The binder, a nanobody, covers a surface formed by two helices and neighbouring loops of a thioredoxin domain-containing protein from Paenibacillus. Valine, histidine, leucine and proline side chains make a largely nonpolar patch there, bordered by charged residues.

Target sequence: MKEMNQQELLEALERKGEPLVVFFYTPLCGTCKAARRMLEVAEHLLPKELLIAAGNVNMLPMLVNTYRISSVPALLVAPADRSKAPHIYYSMGSVERVLDYIRSVTS

Starting nanobody sequence: QLQLVESGGGLVQAGGSLRLSCTASGSTIGMGWFRQGPGKEREFVAVIGVPDGSTYYVDSVKGRFTISRDNAKNTLYLQMNSLKSEDTAVYYCAATTWPRDDLRLYWGKGTRVTVSS

The predicted pose of the binder on its target:
């Protein structure tokens, strides 16, 4: 999982042609630690070329405002066709659920 | 359709060892072991990425369990050492396969491990 700053994430979200996964967290969030582990497991089960990014929402005011991120942990899943809106998920209680979210934009 | 067949489960005393096997019917992107204990939800145990062989473990099994894969046999292993009663569960093999747009997680039927005191 690649840690990205606000500029890097804005550029990646504007770039078409590849799906993008963004994990939003804060450093002292206990449920974020569990969700991060679920996403790290899922990463080993996903193609290596799939970009999976992470960002500390305290450093991402424009993304929080633009995508209306209401809590952490949150998973933003953007299809390669950026004319379609990204999906944002807040329930990451299992690896299966995380994979289902990601598969929705890779299929 | 990917098929996964587990074997190697059984009854073992606490402190003992057991090796689980899982054979896949086709190519995989990654493989892993999950388990479901009595009255519990299925939980992650260990995963290995293909082709890079990277591994990741749940904290409760680190240093006791070793995941490995024999690429020639398309077979996943879980070496379980220093077994504890809390390791009692049905162990499931899981994998993802090609093509990229079919990234669903495929499951075996499970193999039961019982650790007695």
């Amino acid at each position: 999982m690649k840690e990205m700053n606000q500029q890097e994430l804005l550029e990646a979200l504007e770039r078409k042609g590849e799906p993008l996964v963004v994990f939003f967290y804060t450093p002292l969030c206990g449920t974020c630690k569990a969700a991060r582990r679920m996403l790290e497991v899922a990463e080993h089960l996903l193609p290596k070329e799939l970009l999976i990014a992470a960002g500390n929402v305290n450093m991402l005011p424009m993304l929080v405002n633009t995508y209306r991120i209401s809590s952490v942990p949150a998973l933003l899943v953007a299809p390669a066709d950026r004319s379609k809106a990204p999906h944002i998920y807040y329930s990451m209680g299992s690896v299966e659920r995380v994979l289902d979210y990601i598969r929705s934009v890779t299929s | 359709q990917l098929q996964l067949v587990e074997s190697g489960g059984g009854l073992v005393q606490a402190g003992g060892s057991l090796r689980l096997s899982c054979t896949a019917s086709g190519s995989t992107i990654g493989m892993g072991w999950f388990r479901q204990g009595p009255g519990k939800e299925r939980e992650f145990v260990a995963v290995i990425g293909v082709p890079d062989g990277s591994t990741y473990y749940v904290d409760s099994v680190k240093g006791r369990f070793t995941i490995s894969r024999d690429n020639a046999k398309n077979t996943l292993y879980l070496q379980m050492n220093s077994l504890k009663s809390e390791d009692t569960a049905v162990y499931y093999c899981a994998a993802t396969t090609w093509p990229r747009d079919d990234l669903r997680l495929y499951w075996g039927k499970g193999t039961r491990v019982t650790v007695s005191s």

Residues are numbered sequentially along each chain, without an antibody numbering scheme. Every structure and binding outcome described here is computed, and none is measured. Each mutant is made from, and compared with, the running best, initially the starting design.

## Mutant 1: Ile29Val

Ile29Val is expected to hurt binding severely. The binder's Ile29 rests against Leu46 and Pro47 in a target loop, and the valine mutant cannot be placed reliably on the target. Valine is only one carbon smaller, which suggests that this nonpolar contact needs the full reach of isoleucine.

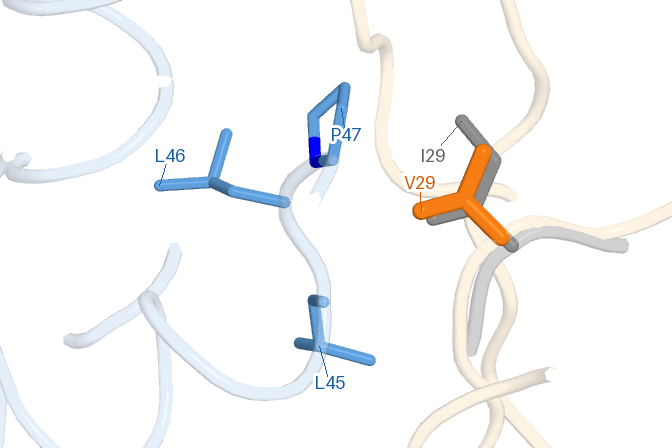
Ile29Val near target Leu45, Leu46 and Pro47, with the old side chain gray, the new one orange and target residues blue. In every panel, a dashed line is a polar contact in that particular model; the text goes by what most predictions agree on, which may be fewer bonds.

## Mutant 2: Ile29Val and Asp101Ser

With Ile29Val and Asp101Ser together, computed binding goes down sharply. The binder's Asp101 originally touches target Ser107, but the mutant has no dependable pose to compare. Ile29Val alone causes a large predicted loss, and the serine does not rescue it.

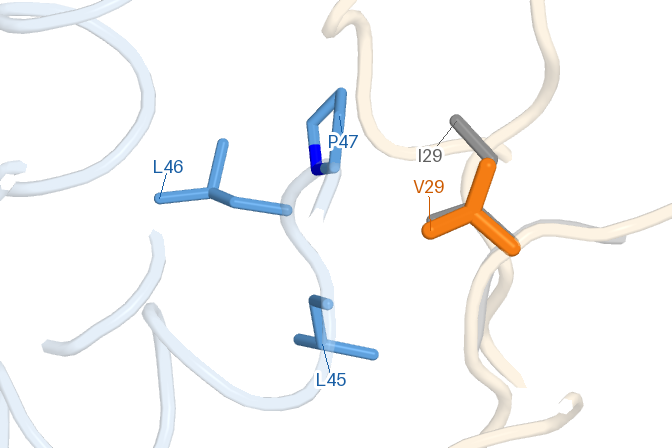
The Ile29Val replacement beside target Leu45, Leu46 and Pro47.

## Mutant 3: Thr96Gln

Thr96Gln sends computed binding far down. The binder's Thr96 both lies against target Leu45 and hydrogen-bonds to its backbone. Glutamine can also form hydrogen bonds, but is probably too long for this close fit; the mutant's placement is too uncertain to confirm that.

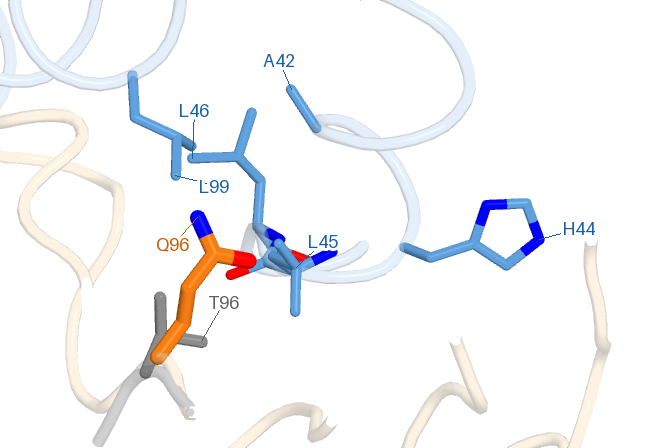
Thr96Gln laid onto the earlier design's pose, with target Ala42, His44, Leu45, Leu46 and Leu99.

## Mutant 4: Arg100Gly

Arg100Gly leaves computed binding about level and is not kept. The binder's Arg100 touches target Pro47 and forms a salt bridge with target Glu49, whereas glycine makes no lasting contact. The binder's Trp98 now meets Pro47, which may offset the loss.

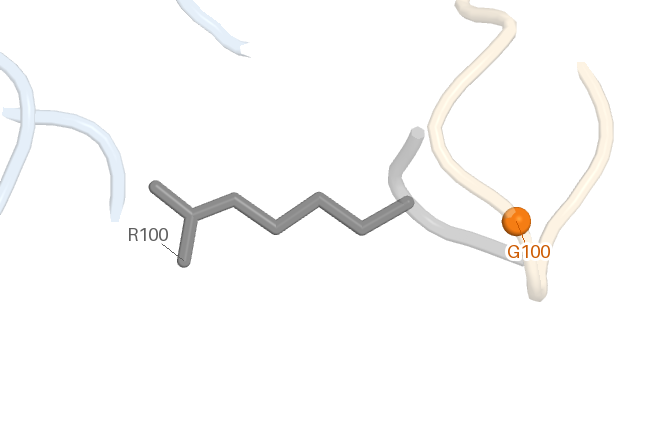
Arg100Gly with the old binder laid onto the new pose and no target residue close enough to draw.

## Mutant 5: Arg104Leu

The Arg104Leu replacement is expected to hurt greatly. The binder's Arg104 lies against target Arg103, bringing two positive charges together. Removing one might seem favorable, yet the leucine mutant yields no trustworthy complex. The arginine may contribute packing or support its own loop, but the contacts do not settle this.

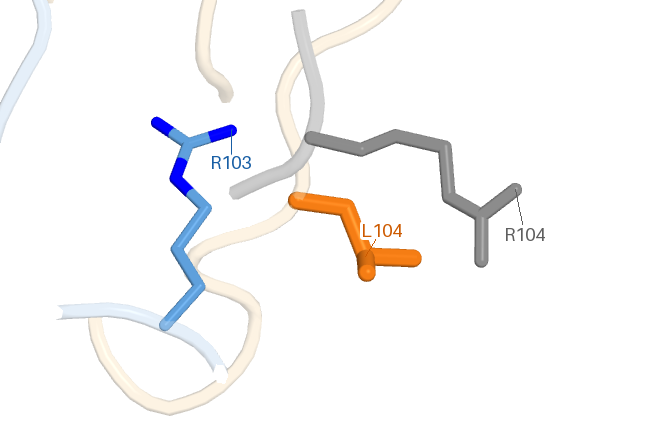
Arg104Leu next to target Arg103.

## Mutant 6: Asp52Gln and Leu103Met

Computed binding goes down when Asp52Gln is paired with Leu103Met. Beforehand, the binder's Asp52 only grazes target Lys48, while its Leu103 sits among target Leu46, Pro47 and Thr106. The mutant, whose pose is uncertain, loses a negative charge and trades a branched side chain for a more flexible one. Either replacement could be responsible.

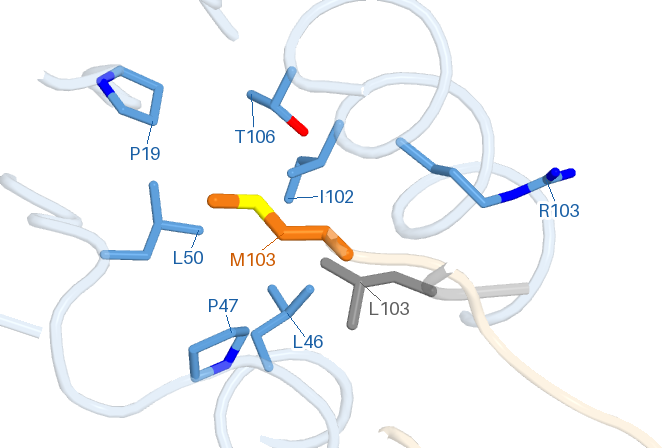
Leu103Met among target Pro19, Leu46, Pro47, Leu50, Ile102, Arg103 and Thr106.

## Mutant 7: Gly49Leu

Gly49Leu is expected to hurt by a wide margin, so the starting design remains the running best. The binder's Gly49 makes only glancing contact with target His44. Leucine adds branched, nonpolar bulk that may fit poorly here, although no reliable pose is available to show a clash.

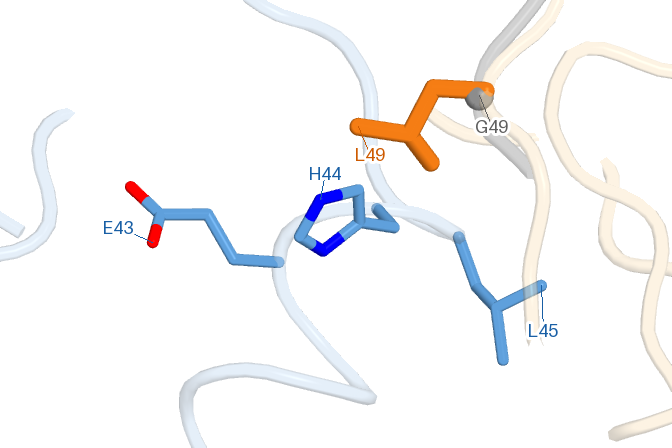
Gly49Leu laid onto the earlier design's pose, with target Glu43, His44 and Leu45.

## Mutant 8: Pro51Ser and Asp101Tyr

Together, Pro51Ser and Asp101Tyr are expected to help, and both enter the running best. Where the binder's Asp101 touched target Ser107, Tyr101 lies against target Pro19 and Thr106 and makes a backbone hydrogen bond to Thr106. Ser51 brushes target Lys48, whereas the proline had no consistent contact.

Elsewhere, the binder's Leu103 gains contact with target Arg103, and its Asp59 loses a salt bridge to target Arg37. The broad aromatic ring plausibly extends the packed surface, but neither replacement is tested alone, so the gain belongs to the pair.

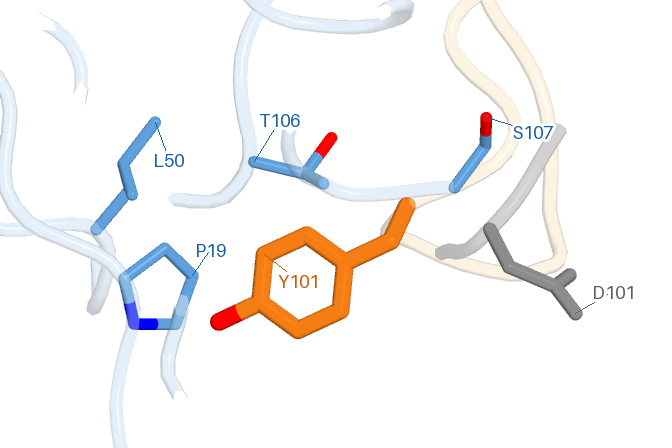
Asp101Tyr with target Pro19, Leu50, Thr106 and Ser107.

## Mutant 9: Arg100Lys

Computed binding goes up with Arg100Lys, which is carried forward. Lysine retains the arginine's contact with target Pro47 and its salt bridge to target Glu49. It also packs against Glu49 and forms a second salt bridge, to target Glu18. Since the charge is unchanged, the benefit may come from its placement between two acidic side chains in this particular design.

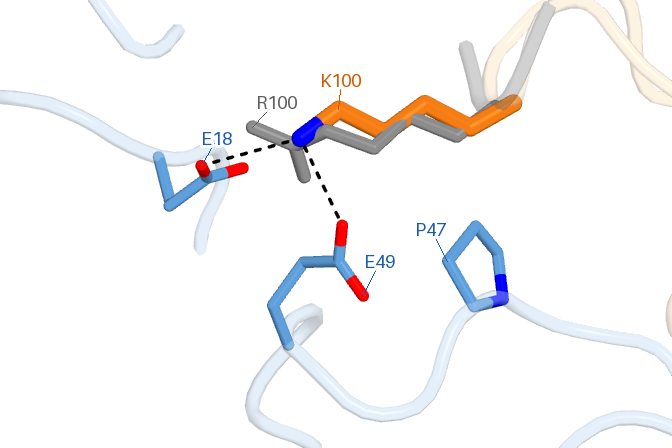
Arg100Lys with target Glu18, Pro47 and Glu49.

## Mutant 10: Gly49Arg

Gly49Arg is expected to help and joins the running best. Glycine scarcely reaches target His44, but the binder's new Arg49 lies against both His44 and target Lys48. Unlike leucine, arginine has a slender, flexible stem and a polar tip that can remain in water, which may let it add contact without crowding the interface.

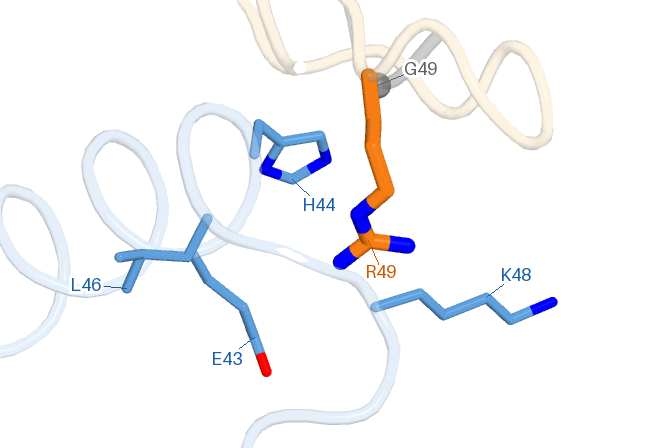
Gly49Arg with target Glu43, His44, Leu46 and Lys48.

## Mutant 11: Arg49Leu

With Arg49Leu, computed binding goes down steeply, and the arginine stays. The replacement removes the side chain that meets target His44 and Lys48, and no credible pose remains. Leucine now compares poorly with both glycine and arginine, suggesting a problem of shape or nonpolar character rather than size alone.

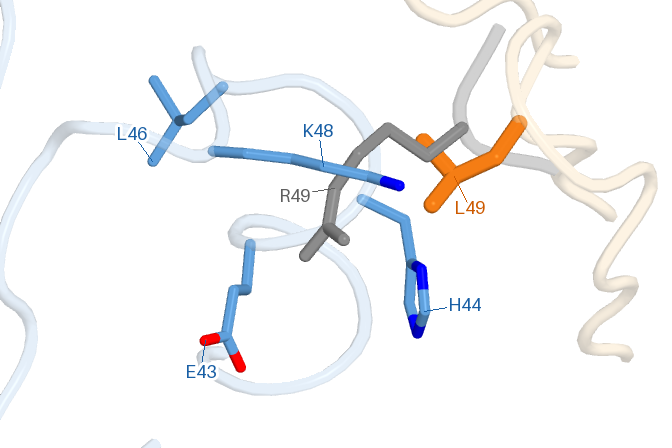
Arg49Leu with target Glu43, His44, Leu46 and Lys48.

## Mutant 12: Lys100Asn

Lys100Asn is expected neither to help nor to hurt appreciably, and is not adopted. In the running best, the binder's Lys100 touches target Pro47 and pairs with target Glu49, though the Glu18 bridge no longer appears. Asparagine holds neither contact. The binder's Tyr101 also loses its contacts with target Pro19 and Thr106, including the hydrogen bond, while its Leu103 picks up Thr106. These changes, mostly losses, do not explain the level outcome.

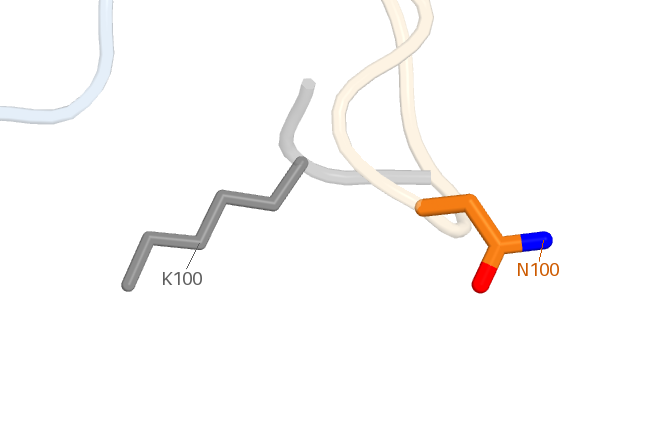
Lys100Asn with the old binder laid onto the new pose and no target residue near enough to show.

## Mutant 13: Tyr56Phe

Computed binding is essentially unchanged by Tyr56Phe, so tyrosine is retained. Either ring at this binder position lies against Glu40, Val41 and His44 on a target helix. The aromatic ring appears sufficient for that contact, with little contribution from the hydroxyl.

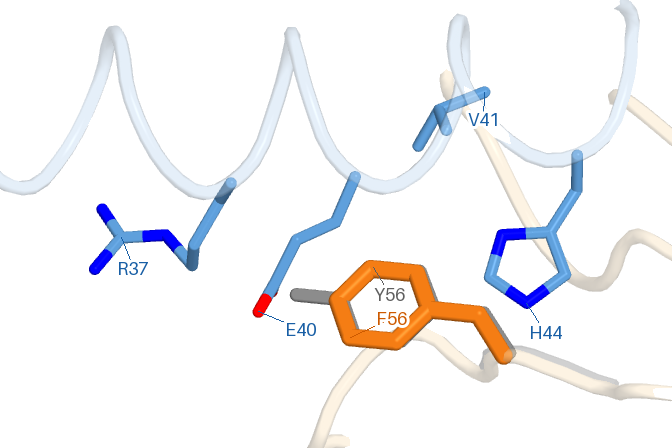
Tyr56Phe with target Arg37, Glu40, Val41 and His44.

## Mutant 14: Lys100Arg

Lys100Arg makes little difference to computed binding, and lysine remains. The restored arginine does not maintain the lysine's contacts with target Pro47 and Glu49. The earlier advantage of lysine therefore seems to depend on the surrounding design, which now includes Arg49 and lacks the bridge to target Glu18.

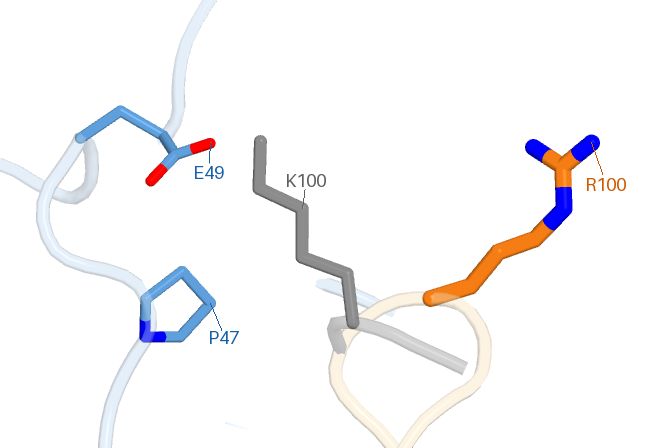
Lys100Arg with target Pro47 and Glu49.

## Mutant 15: Thr55Leu

After Thr55Leu, computed binding holds about steady, and the replacement is left out. Threonine and leucine both merely skim target His44. This binder position seems too peripheral for a larger nonpolar side chain to find useful surface.

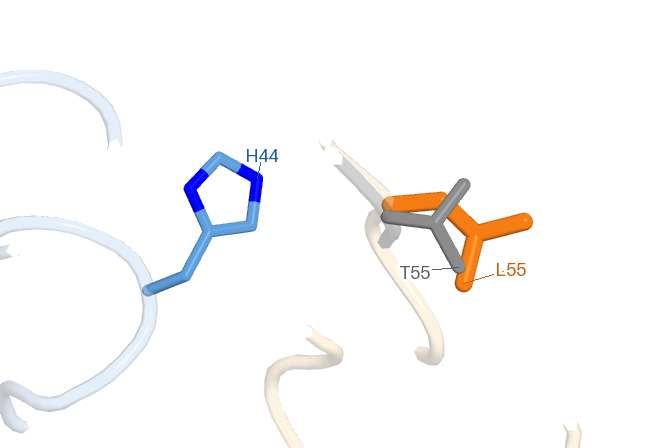
Thr55Leu beside target His44.

## Mutant 16: Leu103Val

Leu103Val is expected to be roughly neutral, leaving the running best as it is. The binder's Leu103 contacts target Leu46, Ile102 and Arg103. The shorter valine keeps Leu46 and gives up the other packing, but makes a backbone hydrogen bond to target Arg103 that may compensate.

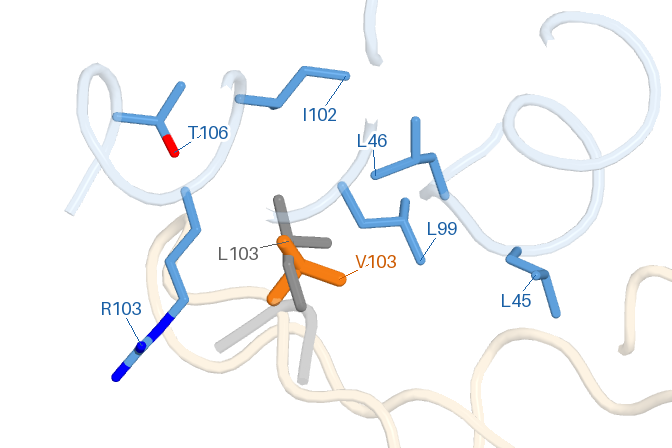
Leu103Val among target Leu45, Leu46, Leu99, Ile102, Arg103 and Thr106.

## Overall best design

The best design of the series is mutant 10, which carries Gly49Arg, Pro51Ser, Arg100Lys and Asp101Tyr. Its computed binding is far above that of the starting design, and its interface is predicted with confidence.

Final nanobody sequence: QLQLVESGGGLVQAGGSLRLSCTASGSTIGMGWFRQGPGKEREFVAVIRVSDGSTYYVDSVKGRFTISRDNAKNTLYLQMNSLKSEDTAVYYCAATTWPKYDLRLYWGKGTRVTVSS

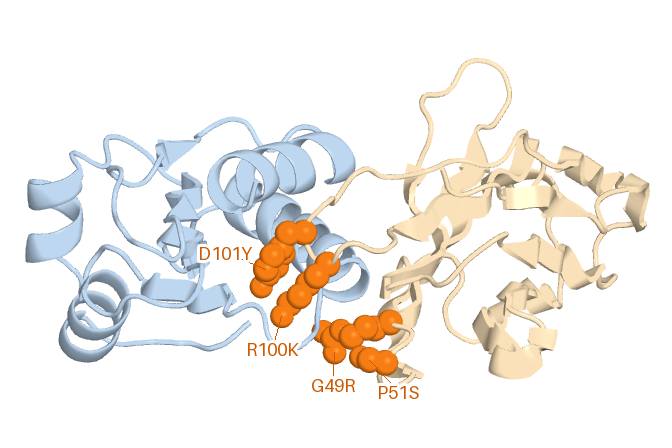
The whole final complex, with the target pale blue, the binder pale orange and side chains that differ from the start as orange spheres.

## What the target wants from a binder

The predictions favor close, largely nonpolar packing along the target from Val41 to Pro47. The binder's Ile29 covers target Leu46 and Pro47, and its compact Thr96 hydrogen-bonds to the backbone of target Leu45. An aromatic ring at binder position 56, either tyrosine or phenylalanine, covers target Glu40, Val41 and His44. The binder's Phe44, Val47, Ser54 and Leu105 also meet this stretch, and its Trp107 hydrogen-bonds to target Glu96, although none of these is varied.

Around that centre, the predictions favor arginine at binder position 49, against target His44 and Lys48, and the binder's Asp52 forms a salt bridge with the same lysine. The binder's Tyr101, favored together with Ser51, spreads over target Pro19, Pro47, Leu50 and Thr106. Binder position 103 accepts leucine or valine, both branched and nonpolar. Positions 55 and 100 are tolerant, with lysine at 100 preferred in only one setting.

The replacements to avoid, on these predictions, are shortening Ile29 to valine, lengthening Thr96 to glutamine, placing leucine at binder position 49, and combining Asp52Gln with Leu103Met. They also favor keeping the binder's Arg104 over leucine, despite the positive charge it faces on the target.